# Fitting a nanobody to a sigma factor domain

A protein surface that mixes oily side chains with charged ones poses a double problem. Covering the oily parts is favorable, but any charge cut off from water along the way needs a polar partner. The site here is such a surface, formed by helices and loops of an RNA polymerase sigma factor 70 region 4 type 2 domain-containing protein from a Planctomycetaceae bacterium.

Target sequence: MEEIDDQTRWLDEQAPGLILFARQWVSCHADAEDVFHTAFVRFWRQRHRVRDPIPFLYRCVRSVAANWHRERVRREKRERAVNPQPLFATDQDRLAKAETDEAIEGALLRLSAEQREVVVMRIWGELTFSQIGEVLSVSPSTADTRYRSGLKHLHLELDEKVNT

Starting nanobody: QVQLQESGGGLVQAGDSLRLSCAASGRTSRILTMGWFRQAPGKEREFVAASGARIHYADSVKGRFTISRNNAKNTVYLQMNSLKPEDTAVYYCVAALLYVPPQDLTEDNFPYWGQGTQVTVSS

Co-folded model of the target and the binder:
Amino acid sequence: MEEIDDQTRWLDEQAPGLILFARQWVSCHADAEDVFHTAFVRFWRQRHRVRDPIPFLYRCVRSVAANWHRERVRREKRERAVNPQPLFATDQDRLAKAETDEAIEGALLRLSAEQREVVVMRIWGELTFSQIGEVLSVSPSTADTRYRSGLKHLHLELDEKVNT
Amino acid sequence: QVQLQESGGGLVQAGDSLRLSCAASGRTSRILTMGWFRQAPGKEREFVAASGARIHYADSVKGRFTISRNNAKNTVYLQMNSLKPEDTAVYYCVAALLYVPPQDLTEDNFPYWGQGTQVTVSS
Repeated sequence: MEEIDDQTRWLDEQAPGLILFARQWVSCHADAEDVFHTAFVRFWRQRHRVRDPIPFLYRCVRSVAANWHRERVRREKRERAVNPQPLFATDQDRLAKAETDEAIEGALLRLSAEQREVVVMRIWGELTFSQIGEVLSVSPSTADTRYRSGLKHLHLELDEKVNT
Repeated sequence: QVQLQESGGGLVQAGDSLRLSCAASGRTSRILTMGWFRQAPGKEREFVAASGARIHYADSVKGRFTISRNNAKNTVYLQMNSLKPEDTAVYYCVAALLYVPPQDLTEDNFPYWGQGTQVTVSS
């Protein structure tokens, strides 16, 4: 089905996870949206040639985002100020503006890049480990191991110890 | 650190409705997923419903059960309509600090559990 309404609905369902995934390389939401839209154009041109469009689209986003990140890192070496933009949607997404979102953002940023990619794809992208393996060119078992390790770190950090 | 207390269970007739509640207390500000599991006599625990980034239901309860959540009160509800004898079980409230994706809606991925509330549906 190639009707515009069906494609718009599919895009709306996938975009939040893909934009969050792009945020692993770029410093603000606007840049992540640009990365997503660039990757989507590449995906759209080849969508009929791929068996599973989801990991292909994530791979496209990853490729575009990684290139964007490399150029940005070189320029940001002169400006080391942390950009305070949140990982989750800002002004337009009032549902994501909570103290809980800030705690999750901090915990995600403290994961290794490899763990964070898998956690984001699994939780927000809802990809299977087989699909994640396609995106990262690793085995599903490797993706699973990275996910469990990353999730363990997140749980320990977010499950604040209280003097009970 | 997080305590969950279910309420609302009881004995009802087939076709009746029942509403379960679960209040979270303790350090609740970071609970991203709340939900329900159930365990029928002699069976393993099974997933019923979860409310996190999105809402998910077990196939056996879709269209009959509705999960809802009041984040300000850290409370999750399970409205159970058109109850069947097969719904008889102990219902457990569960919580996790992260969003739990549909592939991971298993008991191992919920570190916090309530004590359970009995629901009995007689024919």

None of these binders has been made or assayed, so all structures and binding effects are predictions. Numbering runs sequentially along each chain, not by an antibody scheme. Each design mutates the best sequence so far, called the working design.

## CDR3 and the target's helical residues

The first design, Y99M/D104L in the binding loop CDR3, has much lower predicted affinity than the starting nanobody. Originally, Tyr99 rests against the target's Ile123 and Trp124, while Asp104 forms a salt bridge with the target's Arg122. The mutant has no reliable modelled pose. Losing the ring, the charge or both could be responsible, and neither mutation is kept.

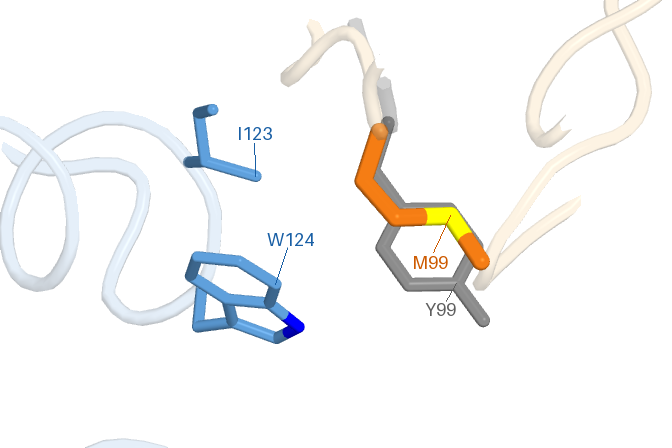
Y99M overlaid on the earlier pose beside target Ile123 and Trp124, with the old side chain gray, the new one orange and target residues blue. Here and below, any dashes link polar atoms that lie close in one sampled model; only those that persist from model to model count as bonds in the text.

## The flanking loops

With S29I/A53L, predicted affinity increases greatly, and this becomes the working design. In CDR2, Ala53 has no consistent partner, whereas the longer leucine reaches the target's Ile123 and Trp124. In CDR1, position 29 makes no lasting contact either way, and Arg30 leaves target Leu158. Better coverage of the hydrophobic patch is a plausible explanation, though neither mutation is tried alone.

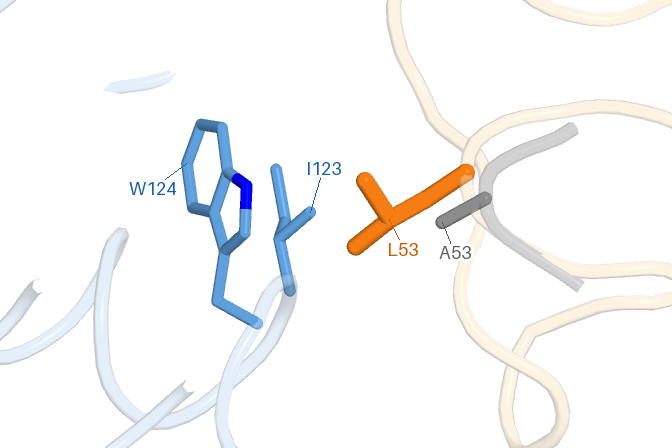
A53L with the target's Ile123 and Trp124.

## Opposite the target's Arg122

D104V, in CDR3, sharply decreases predicted affinity and is dropped. In the working design, Asp104 both pairs with target Arg122 and hydrogen-bonds to target Tyr147. Valine's side chain can do neither, and the nanobody can no longer be placed with confidence. This single mutation suggests that the carboxylate helps anchor the loop.

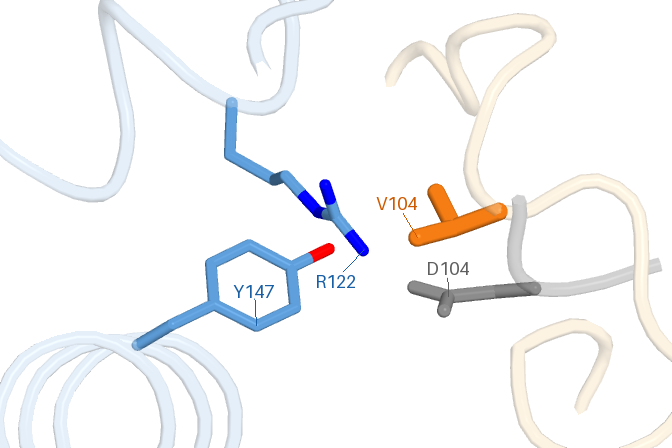
D104V with the target's Arg122 and Tyr147.

## Along CDR1

Predicted affinity is much lower for T28N, so threonine stays. Thr28 only grazes target Val162, yet the asparagine variant has no dependable pose. So faint a contact does not explain so large a loss.

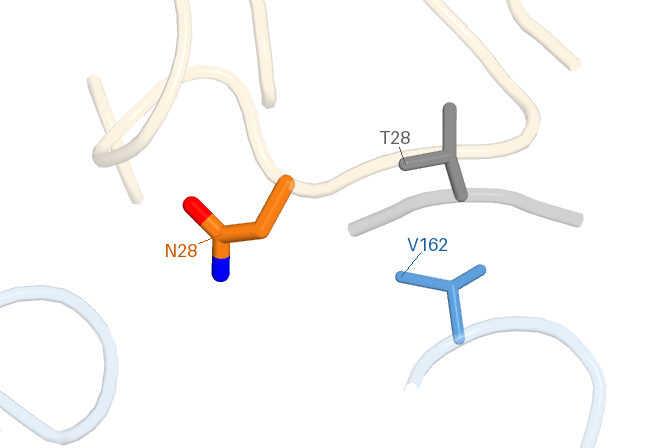
T28N overlaid on the earlier pose near target Val162.

L32K/T106R increases predicted affinity, and both mutations join the working design. Lys32 lies against target Ile104, as leucine did, while CDR3 position 106 has no stable contact before or after. Lysine's hydrocarbon stem can stand in for leucine, and its charged tip may suit the target's nearby Glu99 and Asp101. Both mutations add positive charge, however, and their contributions cannot be separated.

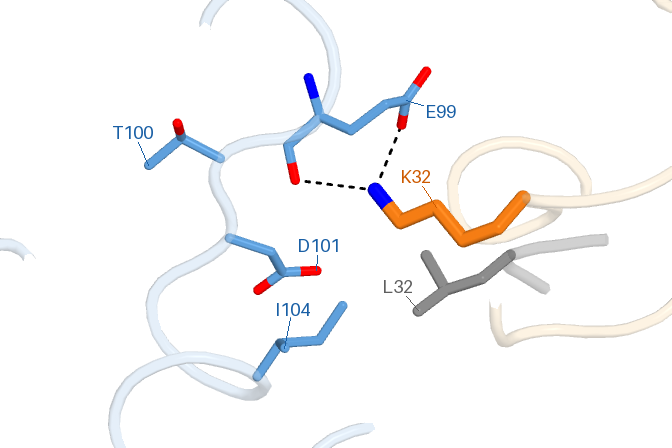
L32K with the target's Glu99, Thr100, Asp101 and Ile104.

R30N leaves predicted affinity about the same and is not adopted. Arg30 leans on target Val162, which the shorter asparagine merely brushes. That contact appears to contribute little.

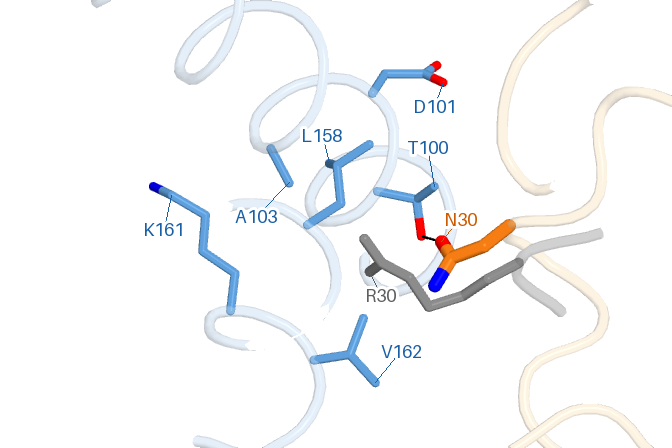
R30N with target residues including Leu158, Lys161 and Val162.

## The middle of CDR3

For D104F, predicted affinity is far lower, and Asp104 stays. Phenylalanine cannot reproduce the salt bridge to target Arg122 or the hydrogen bond to target Tyr147, and no trustworthy pose emerges. Small and large hydrophobic replacements both fare badly, which points to missing polar chemistry more than size.

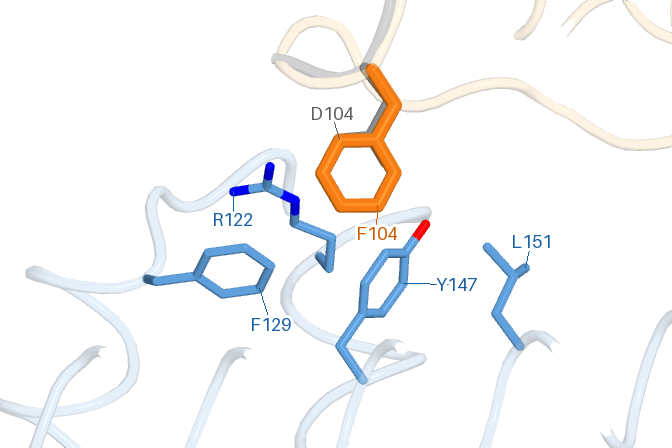
D104F overlaid on the earlier pose among target Arg122, Phe129, Tyr147 and Leu151.

Y99R decreases predicted affinity and is set aside. Tyrosine touches target Ile123 and Trp124. Arginine keeps Ile123, hydrogen-bonds to its backbone and forms a salt bridge with target Glu126, but gives up Trp124.

Other CDR3 residues gain contacts, while CDR2 loses some: Leu53 leaves target Trp124, Arg54 stops resting against Glu126, and His56 loses its hydrogen bond to that glutamate. The new interactions apparently fail to repay those they displace.

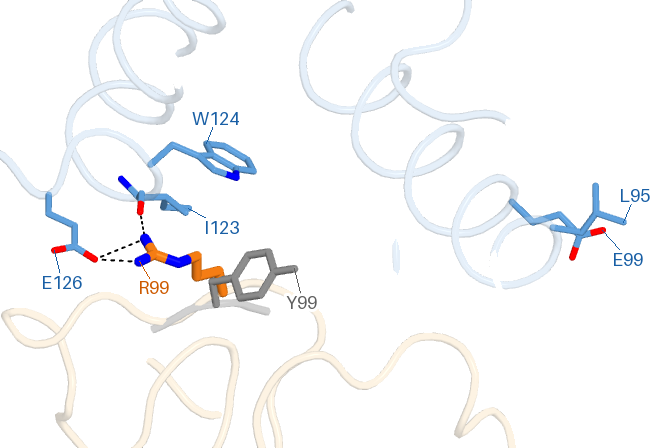
Y99R with target residues including Ile123, Trp124 and Glu126.

With L98V, predicted affinity decreases steeply, so leucine remains. Leu98 sits against target Leu158, whereas valine meets target His155. The binder's Leu97 picks up Leu158, but its Tyr99 loses target Ile123, and its Arg54 and His56 lose contacts with target Glu126. A shorter side chain that branches near the backbone may change how the whole loop sits.

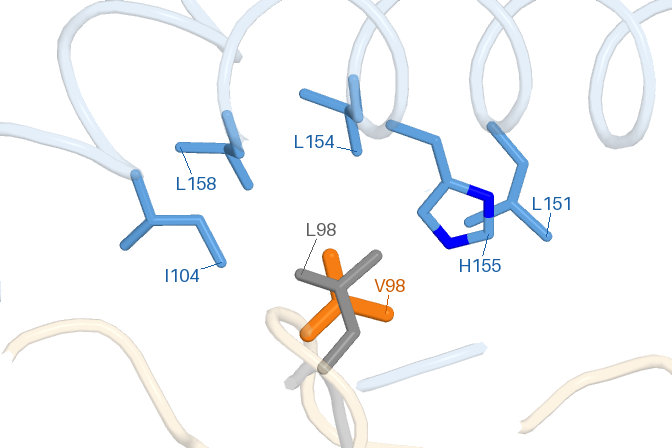
L98V with the target's Ile104, Leu151, Leu154, His155 and Leu158.

## Around the target's Trp124 and Glu126

L53W/R106T leaves predicted affinity essentially unchanged, and neither mutation is kept. In CDR2, Trp53 retains leucine's contact with target Trp124, hydrogen-bonds to its backbone and reaches target Pro16. The binder's Lys32 gains a hydrogen bond to target Thr100, while position 106 still has no regular partner. The added contacts may be worth little, or the loss of Arg106 may offset them.

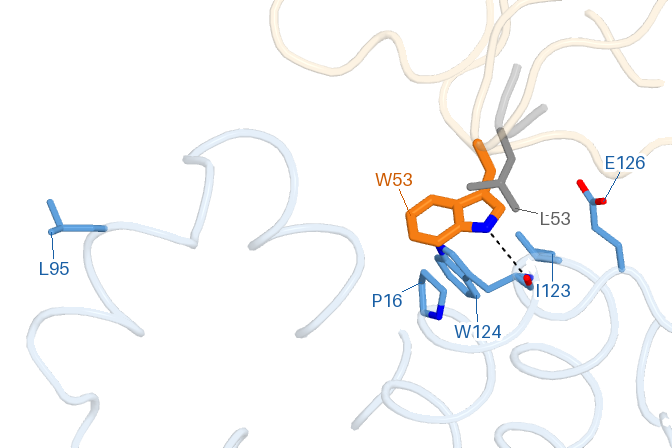
L53W with target residues including Pro16, Ile123 and Trp124.

Predicted affinity is higher with P102R, a CDR3 mutation that enters the working design. Proline rests against target Glu126, while arginine hydrogen-bonds to it through the binder's backbone. Neighboring Pro101 now touches Glu126 too, though Arg30 leaves target Val162. Proline has no backbone NH to donate, so the benefit may come as much from removing proline as from adding arginine.

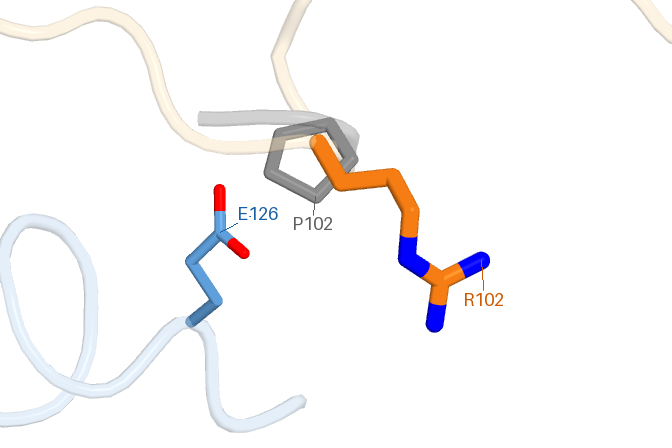
P102R with the target's Glu126.

## Beside the target's Glu160 loop

P111R/Y112D, at the end of CDR3, makes little difference to predicted affinity and is not carried forward. Pro111 lies against target Glu160 and Val162, and arginine exchanges those contacts for a salt bridge with target Asp159. Tyr112 skims Glu160, while aspartate has no persistent contact. The gains and losses may roughly cancel.

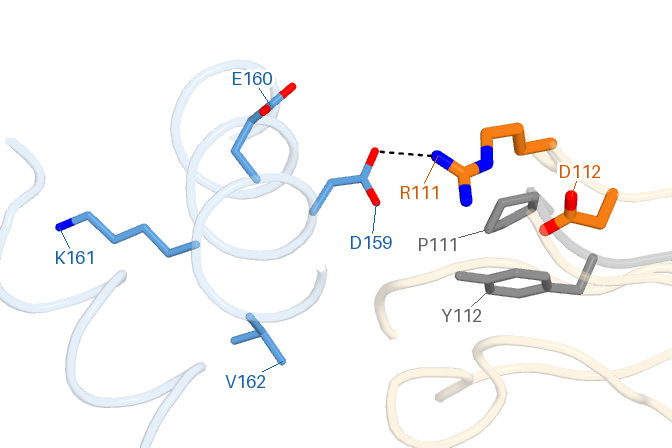
P111R/Y112D with the target's Asp159, Glu160, Lys161 and Val162.

Predicted affinity holds steady with Y112F, and the working design stays as it is. Removing the hydroxyl ends the glancing contact with target Glu160, which seems dispensable.

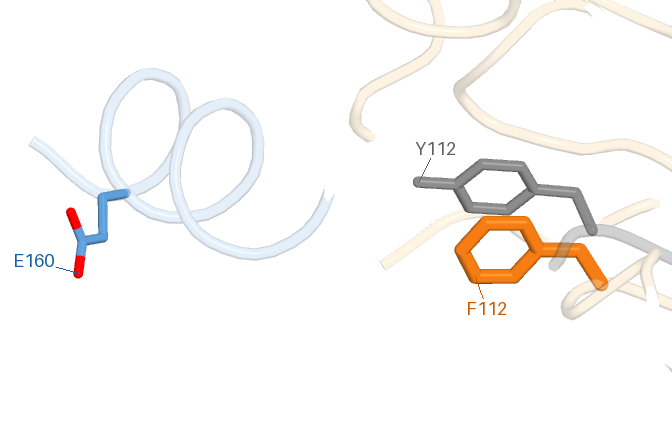
Y112F with the target's Glu160.

The CDR3 pair L97Y/P101D gives much lower predicted affinity and is discarded. Leu97 touches target Glu160 and bonds to it through its own backbone, while Pro101 nestles against target Arg122, Ile123 and Glu126. The mutant's pose is uncertain. Tyrosine might crowd its neighbors, or aspartate might loosen the loop and repel Glu126, but neither can be singled out.

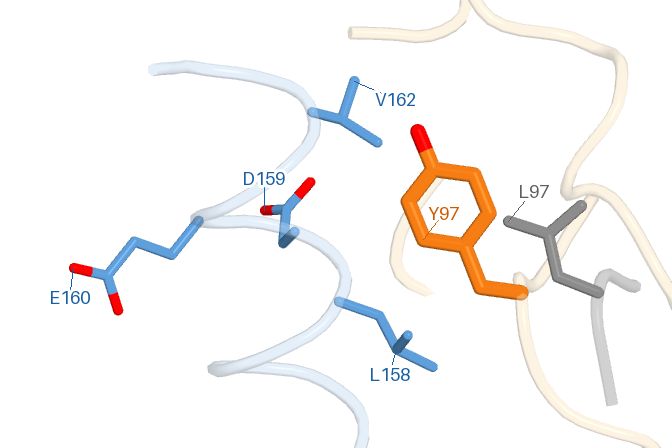
L97Y with the target's Leu158, Asp159, Glu160 and Val162.

## Over the target's Ile123 and Trp124

With L53F/Y99R, spanning CDR2 and CDR3, predicted affinity is lower, and the pair is not kept. Phe53 loses leucine's contact with target Trp124, although Arg99 touches both Ile123 and Trp124, as tyrosine did. The nanobody shifts, gaining contacts with target Leu158, Asp159 and Glu160. Meanwhile, its Arg54 loses hydrogen bonds to the backbones of target Glu13 and Trp124, and its His56 loses one to Glu126. Both designs containing Arg99 disturb CDR2, suggesting that tyrosine fits better alongside that loop.

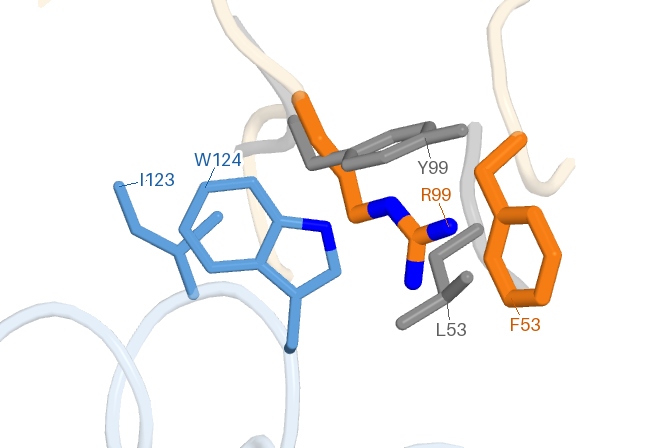
L53F/Y99R with the target's Ile123 and Trp124.

## The whole interface

The best design overall carries S29I/L32K/A53L/P102R/T106R. Its predicted affinity is much higher than the starting nanobody's, and its interface is modelled with confidence.

Final sequence: QVQLQESGGGLVQAGDSLRLSCAASGRTIRIKTMGWFRQAPGKEREFVAASGLRIHYADSVKGRFTISRNNAKNTVYLQMNSLKPEDTAVYYCVAALLYVPRQDLREDNFPYWGQGTQVTVSS

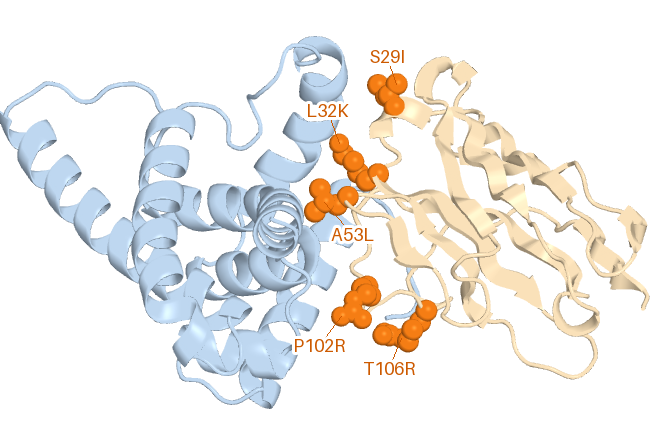
The final complex, with the target pale blue, the binder pale orange and side chains that differ from the start as orange spheres.

The predictions favor a binder that covers the target's hydrophobic patches: Leu98 against target Ile104, His155 and Leu158, Tyr99 over Ile123 and Trp124, and a hydrophobic residue such as Leu53 beside Trp124.

Around those patches, they favor matched polar groups. Asp104 serves target Arg122 and Tyr147, and Lys32 pairs with target Asp101 in the final model. Target Glu126 is held by Arg54, His56, Gln103 and the backbone of Arg102, with Pro101 alongside.

Binder positions 30, 111 and 112 appear tolerant of the mutations tried. The changes to avoid, by prediction, are hydrophobic replacements for Asp104, valine at 98, arginine at 99, asparagine at 28 and the L97Y/P101D pair. Any new contact should be weighed against those it displaces, especially between CDR2 and the target's Glu126.